# Fitting a helical minibinder to carbon monoxide dehydrogenase subunit G

The site on carbon monoxide dehydrogenase subunit G from Hyphomicrobiales poses a problem of shape and solvation. Its strands, helices and loops present aliphatic and aromatic side chains interspersed with polar groups. A binder must cover the nonpolar surface without crowding it, while compensating any polar group that it takes away from water.

The target sequence is: MDLTGEERIAAPREAVWRALNDIETLKAAIPGCEALEWRNATQLEAALAMRFGPIKVRFHGELELSNLNPPVSYTISGAGKGSIAGFVHGSTDVVLTESGNETVLTYIVRGDAGGGIAQIGTRLLSSSARKLADRFFANIGEAASGGGKPAAS

The starting binder, with 67 residues and two helices, is: SNILSRVLEFHINFFMYLAAQYTAAAVLRQAERRGASGRELRELERAAEETVEESRRNFERARRRLR

A model of the two together, with the target as the first chain:
């Protein structure tokens, strides 16, 4: 599954590239984040939680930055184990393009939940999961097209 | 205020939004497999949709902060 999108950032590309260092602010800005720590310059460990009514689901895993070509491009990849969803993994390829004094962030997301969702692709799951998946694709498309639109344009 | 934090916030909240959607499907599937009633499934579906929508709003907020 691939998703693409584009965001315009009101900062020079080099400033956007330097986004790798403020873990405490990042942790506070991620709802459900219970632990977040750089293991080194390119590996981030996380423990996260979500609630689905009375059900709490925890995720533990790592994100890794790779294919670093500063200040132009990188890949974010990650794998995590959830208490219910099984194994989730994915990657995002990011390209930063200069546009005047601004930056255009272009991304391609690839994701798979091989242990959980791929195993659950039955007719029943497809009715509820199709509804959620349709919202997922619609929401990602809207997000990709609307970076500056709702506020500025 | 730090652009560094905003870009990482964006990527992590995007992954959380993806994870919420996949997990919501898994939670509903698991409830169906254990024989949850129609009422229980509708309640759980509603709770799952609320969680997914909350994760979408978190992602959208993080995206807006990029600007």
């Amino acid at each position: 599954m691939d998703l693409t999108g584009e965001e315009r950032i009101a900062a020079p590309r080099e400033a956007v590239w330097r986004a790798l260092n403020d873990i405490e602010t990042l942790k506070a800005a991620i709802p459900g984040c219970e632990a977040l720590e750089w293991r080194n310059a390119t590996q981030l460990e996380a423990a996260l939680a979500m609630r689905f009514g009375p059900i709490k689901v925890r995720f533990h895993g790592e994100l890794e930055l790779s294919n670093l070509n500063p200040p132009v491009s990188y890949t974010i990849s990650g794998a995590g184990k959830g208490s219910i969803a099984g194994f989730v993994h994915g990657s995002t390829d990011v390209v930063l393009t200069e546009s005047g004094n601004e930056t255009v962030l272009t991304y391609i997301v690839r994701g798979d939940a091989g242990g959980g969702i791929a195993q659950i692709g039955t007719r029943l799951l497809s009715s509820s999961a199709r509804k959620l998946a349709d919202r997922f694709f619609a929401n990602i498309g809207e997000a990709a097209s609307g970076g500056g639109k709702p506020a500025a344009s | 205020s730090n652009i560094l934090s905003r870009v990482l916030e964006f990527h992590i909240n995007f992954f959380m939004y993806l994870a919420a959607q996949y997990t919501a499907a898994a939670v509903l599937r698991q409830a169906e497999r254990r024989g949850a009633s129609g009422r229980e499934l509708r309640e759980l579906e509603r709770a799952a949709e609320e969680t997914v929508e909350e994760s979408r709003r978190n992602f959208e907020r993080a995206r807006r902060r990029l600007r």

Every structure and outcome here is computed, with no measured affinity behind it. Each design is made from the best one so far, called the incumbent, and compared with it.

## 1. L8F/A19W

The L8F/A19W design scores below the starting incumbent. In the binder's first helix, Leu8 lies against target Leu20, Leu26 and Trp38, while Ala19 meets target Phe59. The variant cannot be placed on the target with confidence. Both edits add bulk where the surfaces already meet, so crowding is plausible, although either could be responsible.

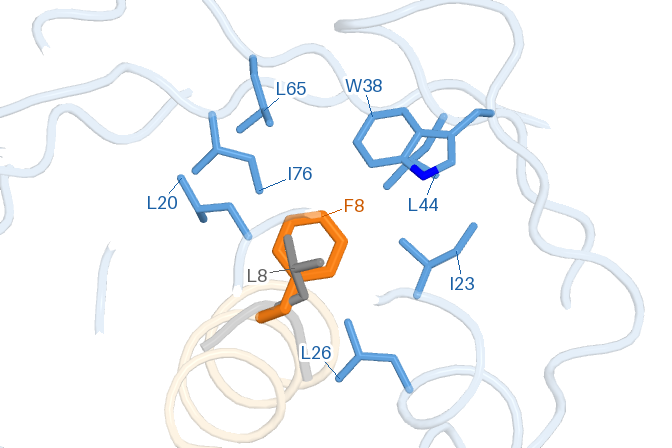
L8F is shown with the old side chain in gray, the new one in orange, and target residues including Leu20, Leu26 and Trp38 in blue. Only one of the repeated predictions is pictured each time, with dashes for its possible hydrogen bonds; only those that persist from model to model count as bonds in the text.

## 2. E9Y/R63T

Together, E9Y/R63T are predicted to weaken binding. Binder Glu9 touches target Ala29, and Arg63, on the binder's second helix, forms a salt bridge with target Glu7. Threonine cannot supply that charge pair, which may contribute. With no reliable pose, however, its effect cannot be separated from that of the new tyrosine.

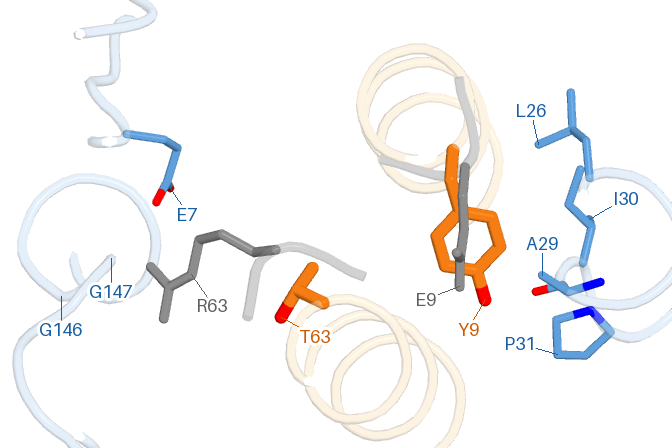
E9Y/R63T is laid onto the earlier design's pose, near target Glu7, Leu26 and Ala29.

## 3. T51F

T51F makes the design less likely to bind, by the model. Thr51, in the binder's second helix, hydrogen-bonds to the backbone of target Arg51 and rests against target Phe52. Phenylalanine removes the hydroxyl and demands more room, and no dependable pose emerges. A small polar side chain appears better suited to this exposed stretch of strand.

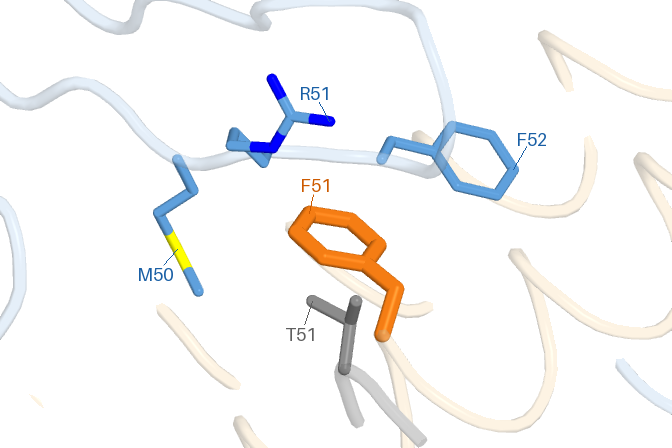
T51F is shown beside target Met50, Arg51 and Phe52.

## 4. I12F

With I12F, the design falls below the incumbent. Binder Ile12 sits among target Leu26, Ile30 and Leu63. The ring keeps the latter two but trades Leu26 for Leu36. Elsewhere, binder His11 gains a hydrogen bond to target Thr92, and binder Tyr22 loses target Met1. Since both side chains are hydrophobic, shape probably matters, though the contacts reveal no clear cause.

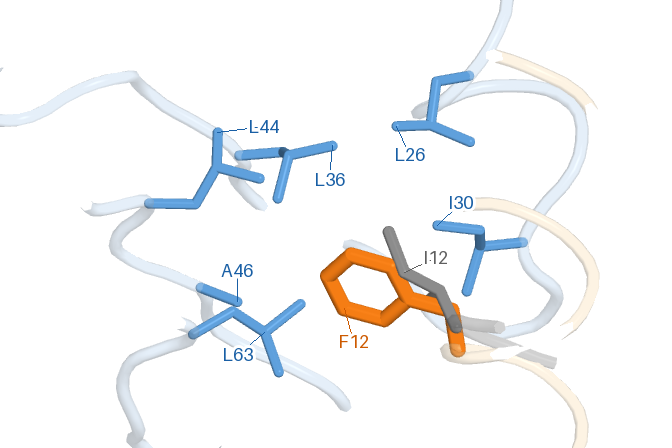
I12F is shown among target Leu26, Ile30, Leu36 and Leu63.

## 5. L8V/T23V

The L8V/T23V pair scores below the incumbent, which is still the starting design. Binder Leu8 reaches target Leu20, Leu26 and Trp38, while binder Thr23 meets target Phe52, Val57, Phe59 and Ala85. Valine shortens the first side chain and replaces the hydroxyl of the second with a methyl. Either could disturb the fit, and the variant's pose is too uncertain to tell.

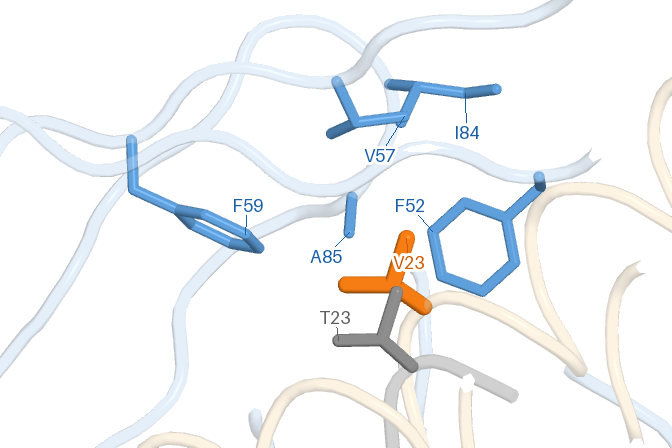
T23V is shown with target Phe52, Val57, Phe59, Ile84 and Ala85.

## 6. S5D/Y17H

S5D/Y17H is predicted to strengthen binding, and both edits are carried forward. Binder Ser5 only grazes target Thr25 and Leu26, whereas Asp5 engages a target loop, touching Asn21 and hydrogen-bonding to the backbone of Asp22. Binder Tyr17 hydrogen-bonds to target Asn139, but His17 finds no lasting partner.

The pose shifts. Binder Asn2 gains hydrogen bonds to the backbone of target Ala19 and Leu20, while binder Ile3 and Leu4 give up some packing. A carboxylate is a good acceptor for backbone amides, so Asp5 may anchor this end of the helix, although the edits are not tested separately.

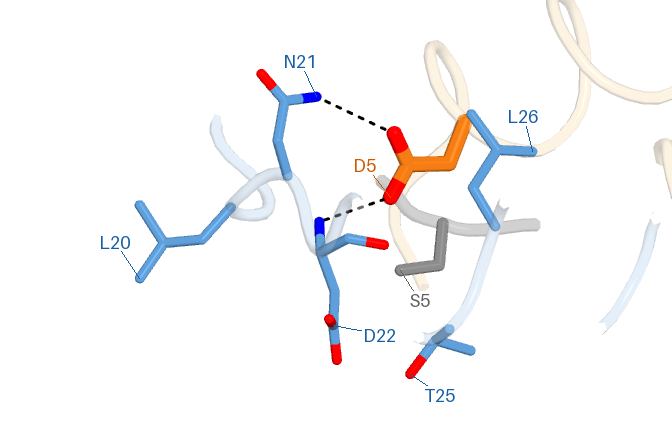
S5D is shown near target Leu20, Asn21, Asp22 and Thr25.

## 7. Q21W/A24W

Q21W/A24W scores far below the new incumbent. Binder Gln21 lies against target Phe136 and hydrogen-bonds to its backbone, and binder Ala24 touches target Phe52. The variant has no trustworthy pose. Aromatic neighbours do not guarantee room for another ring, and one or both indoles may hold the helix away from the surface.

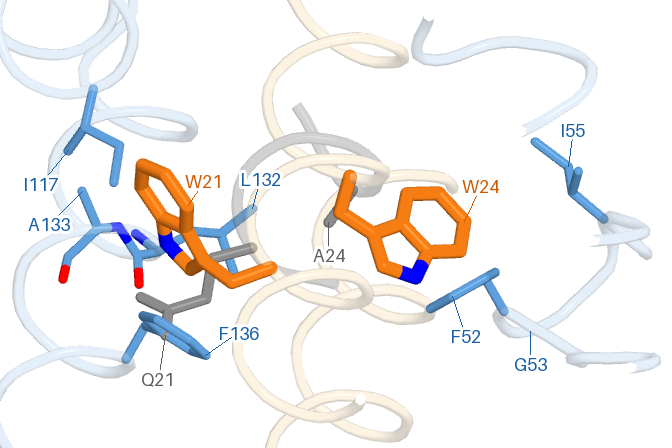
Q21W/A24W is shown with target residues including Phe52, Ile55 and Phe136.

## 8. L4F/L18I

By the model, L4F/L18I is far less likely to bind. Binder Leu4 contacts target Leu65 and Tyr74, but Phe4 lies against target Arg18 and Leu20 instead. Binder Leu18 reaches target Met1, Val88, Asp112, Ala113 and Phe136, of which Ile18 retains only Met1. Binder Val7, Ile12 and Phe14 also lose contacts, suggesting poorer seating along the helix without showing which edit causes it.

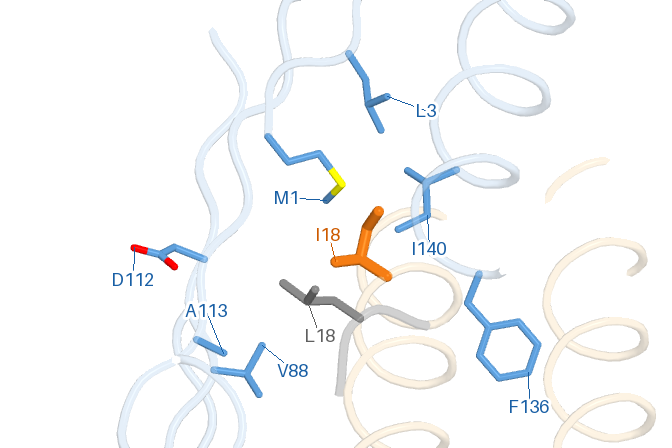
L18I is shown with target Met1, Val88, Asp112, Ala113 and Phe136.

## 9. D5S/R29L

The D5S/R29L edits are predicted to weaken binding greatly. Replacing binder Arg29 removes a like charge near target Arg123, and Leu29 meets target Ile120, Leu125 and Ala133, an apparently favorable exchange. Yet binder Ser5 loses the backbone hydrogen bond to target Asp22, the pose shifts, and binder Asn2 loses its bonds to target Ala19 and Leu20. This mirrors design 6 and supports a polar anchor at Asp5, though Leu29 may share the blame.

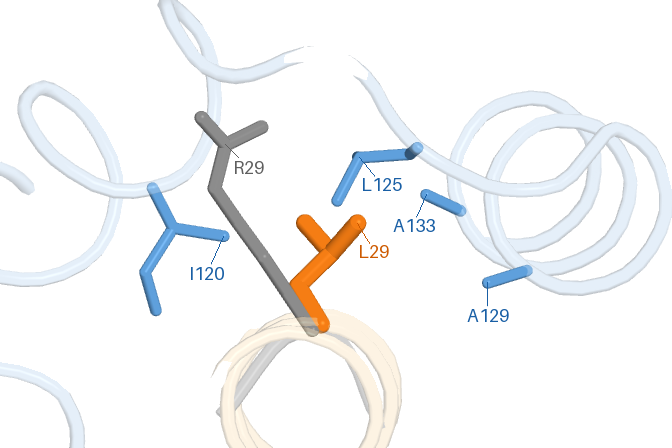
R29L is shown with the old binder laid onto the new pose, near target Ile120, Leu125 and Ala133.

## 10. Q21K/Y22E

Q21K/Y22E scores above the incumbent and replaces it. Binder Lys21 gives up glutamine's contacts with target Phe136 and makes no persistent new ones. Binder Tyr22 touches target Ala85 and Gly86, whereas Glu22 touches Gly86 and Ala113. Binder Phe14 gains target Met1, but other packing is lost, so the contacts do not explain the improvement. Both new residues are helix-compatible and readily hydrated, which may suit the edge of the interface.

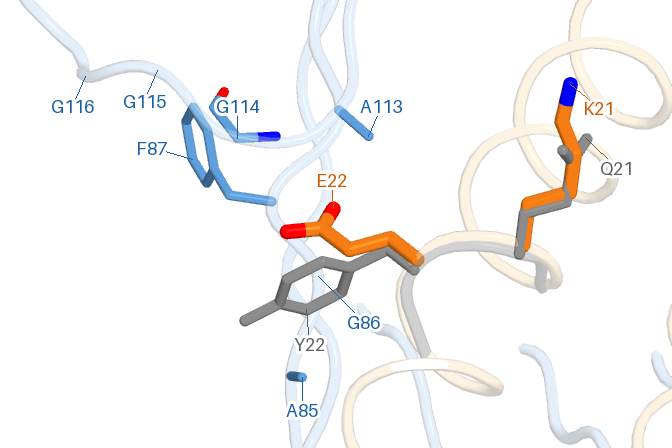
Q21K/Y22E is shown beside target Ala85, Gly86, Ala113 and Gly114.

## 11. L8R/M16F

L8R/M16F leaves the design much less likely to bind, by the model. In the incumbent, Leu8 nestles among target Leu26, Trp38, Leu44 and Ile76, and binder Met16 meets target Leu48, Met50 and Phe59. The variant adopts a different pose, with Arg8 salt-bridged to target Asp22 and Phe16 against target Pro31 and Leu48. Burying a charge is costly, so arginine may drive the rearrangement, although the rigid ring at position 16 could contribute.

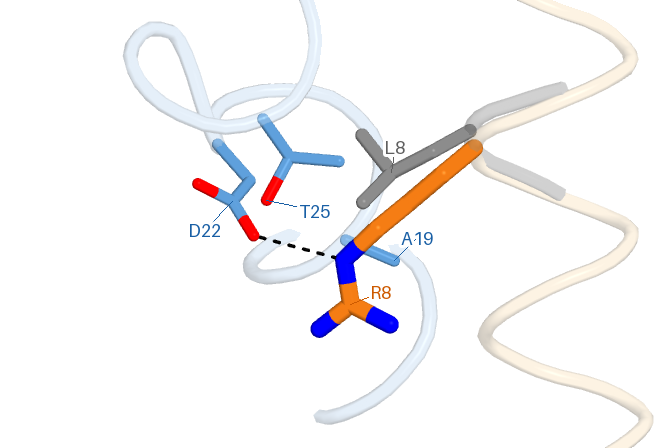
L8R is shown with the old binder laid onto the new pose, beside target Ala19, Asp22 and Thr25.

## 12. R63Y

R63Y alone scores far below the incumbent. At this stage, binder Arg63 touches target Leu3 and hydrogen-bonds to target Tyr107. Tyr63 merely brushes that tyrosine, and the pose shifts, altering contacts as far away as binder Asn2 and Leu4. Arginine's reach or positive charge may help to position the second helix.

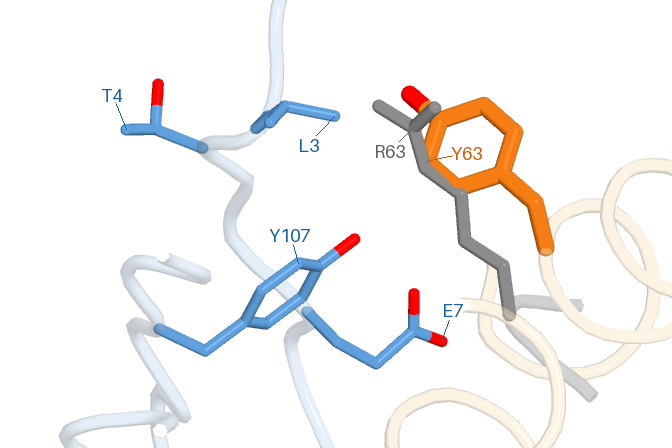
R63Y is shown with target Leu3, Thr4, Glu7 and Tyr107.

## 13. H11F/A47L

A large weakening of binding is predicted for H11F/A47L. Binder His11 fits against target Leu63, Ile76 and Ser91 and hydrogen-bonds to target Thr92. Binder Ala47 scarcely reaches target Phe52 and Gly53. The variant yields no convincing pose. Phenylalanine cannot reproduce histidine's hydrogen bond, and leucine may crowd the second helix against the target, so either explanation remains open.

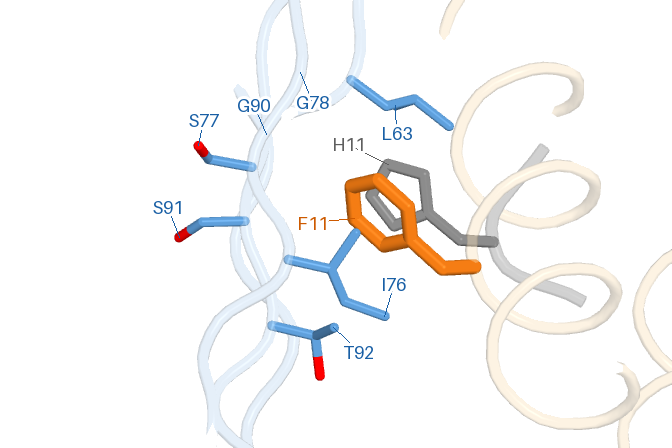
H11F is shown among target Leu63, Ile76, Ser91 and Thr92.

## 14. F15M

F15M is more likely to bind, by the model, and becomes the incumbent. Binder Phe15 lies over target Val88, His89, Gly90, Val109 and Gly111. Methionine keeps Val88 and His89 and reaches Gly78 and Ala79 on another target strand. Binder Ile3, His11 and Ile12 gain contacts, while binder Val7 loses target Tyr74. A flexible chain may follow this glycine-rich sheet better than a rigid ring, letting its neighbours settle.

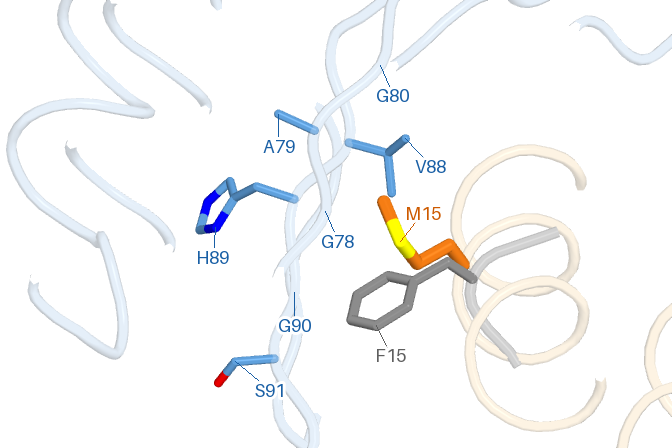
F15M is shown against target Gly78, Ala79, Val88, His89 and Gly90.

## 15. H17F

H17F scores about level with the incumbent and is not retained. Binder His17 has no consistent target partner, whereas Phe17 reaches target Met1. An added hydrophobic contact, probably a peripheral one, need not improve predicted binding.

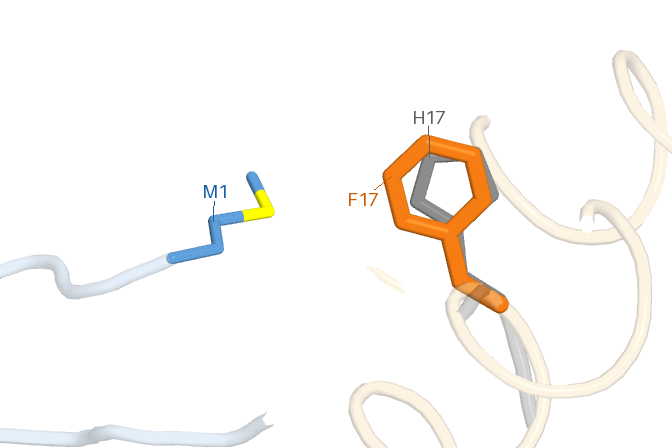
H17F is shown beside target Met1.

## 16. L18I

L18I leaves predicted binding essentially unchanged, and the incumbent stays. Binder Leu18 and Ile18 both touch target Gly111 and Asp112, with isoleucine exchanging target Val88 for Ala113. This tolerance points toward L4F as the main liability in design 8, with the caution that the binder has since changed at nearby positions 15, 21 and 22.

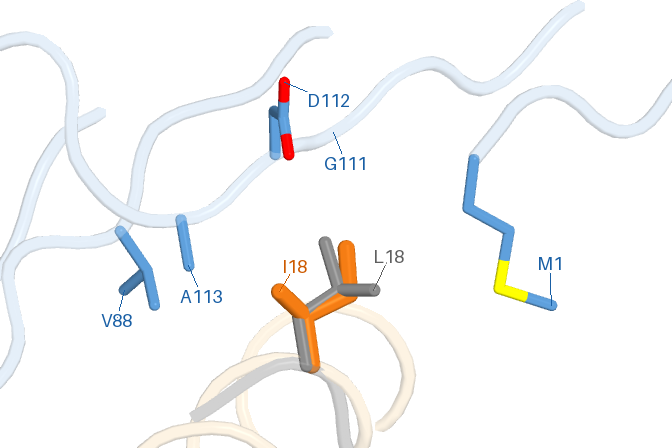
L18I is shown with target Val88, Gly111, Asp112 and Ala113.

## 17. F10Y/R63E

The F10Y/R63E design scores below the incumbent. Binder Tyr10 keeps phenylalanine's contacts with target Tyr107 and Val109. Binder Arg63 now only skims the target, as does Glu63. Farther off, binder Asp5 loses its backbone hydrogen bond and Val7 loses packing, although binder Leu4 and Glu9 gain some. Burial of the new hydroxyl or repulsion from target Glu7 could be responsible, but the local contacts do not settle it.

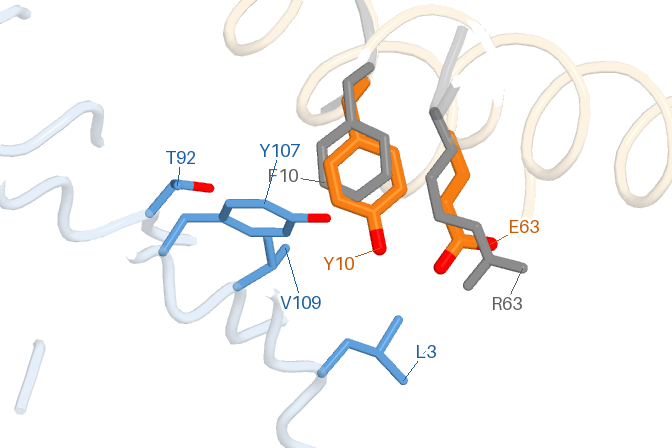
F10Y/R63E is shown with target Leu3, Thr92, Tyr107 and Val109.

## What the target wants from a binder

The best design is design 14, which carries S5D/F15M/Y17H/Q21K/Y22E. It scores far above the start, and its interface is predicted with confidence.

Its sequence is: SNILDRVLEFHINFMMHLAAKETAAAVLRQAERRGASGRELRELERAAEETVEESRRNFERARRRLR

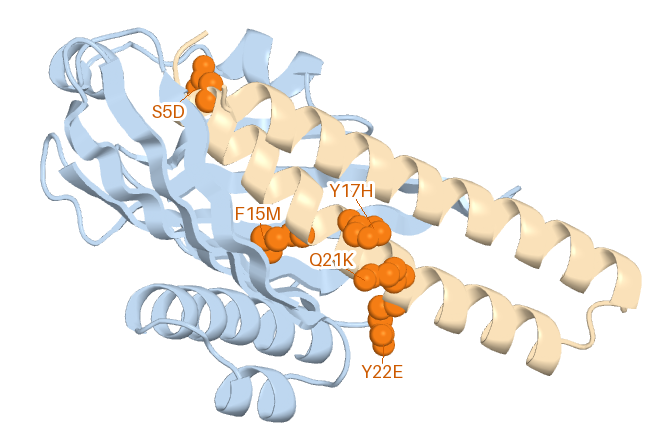
The final complex is shown with the target in pale blue, the binder in pale orange, and side chains that differ from the start as orange spheres.

The predictions favor a long, mostly nonpolar face on the binder's first helix. Leu4, Leu8 and Ile12 fit among the target's aliphatic and aromatic side chains, Phe10 and Phe14 cover the strand around target Val109, and flexible Met15 follows the glycine-rich sheet. Binder Met16 and the small residues Ala19, Thr23 and Ala24 continue this face over target Met50, Phe52 and Phe59.

They also favor well-placed hydrogen bonds: binder Asn2 and Asp5 to the target loop backbone at Leu20 and Asp22, binder His11 to target Thr92, and binder Thr51 to the backbone of target Arg51. Lysine and glutamate are favored as a pair at binder positions 21 and 22, while position 17 accepts histidine or phenylalanine and position 18 leucine or isoleucine. Arginine is preferred at 63 despite its slight final contact, since every design that replaces it scores lower.

The clearest things to avoid are phenylalanine at binder positions 12 and 51 and tyrosine at 63, each disfavored on its own. Paired edits warn less directly against enlarging positions 4, 19, 21 and 24, or replacing Asp5, Leu8 or His11. On this surface, the predictions favor close fit and satisfied polar groups over added hydrophobic bulk.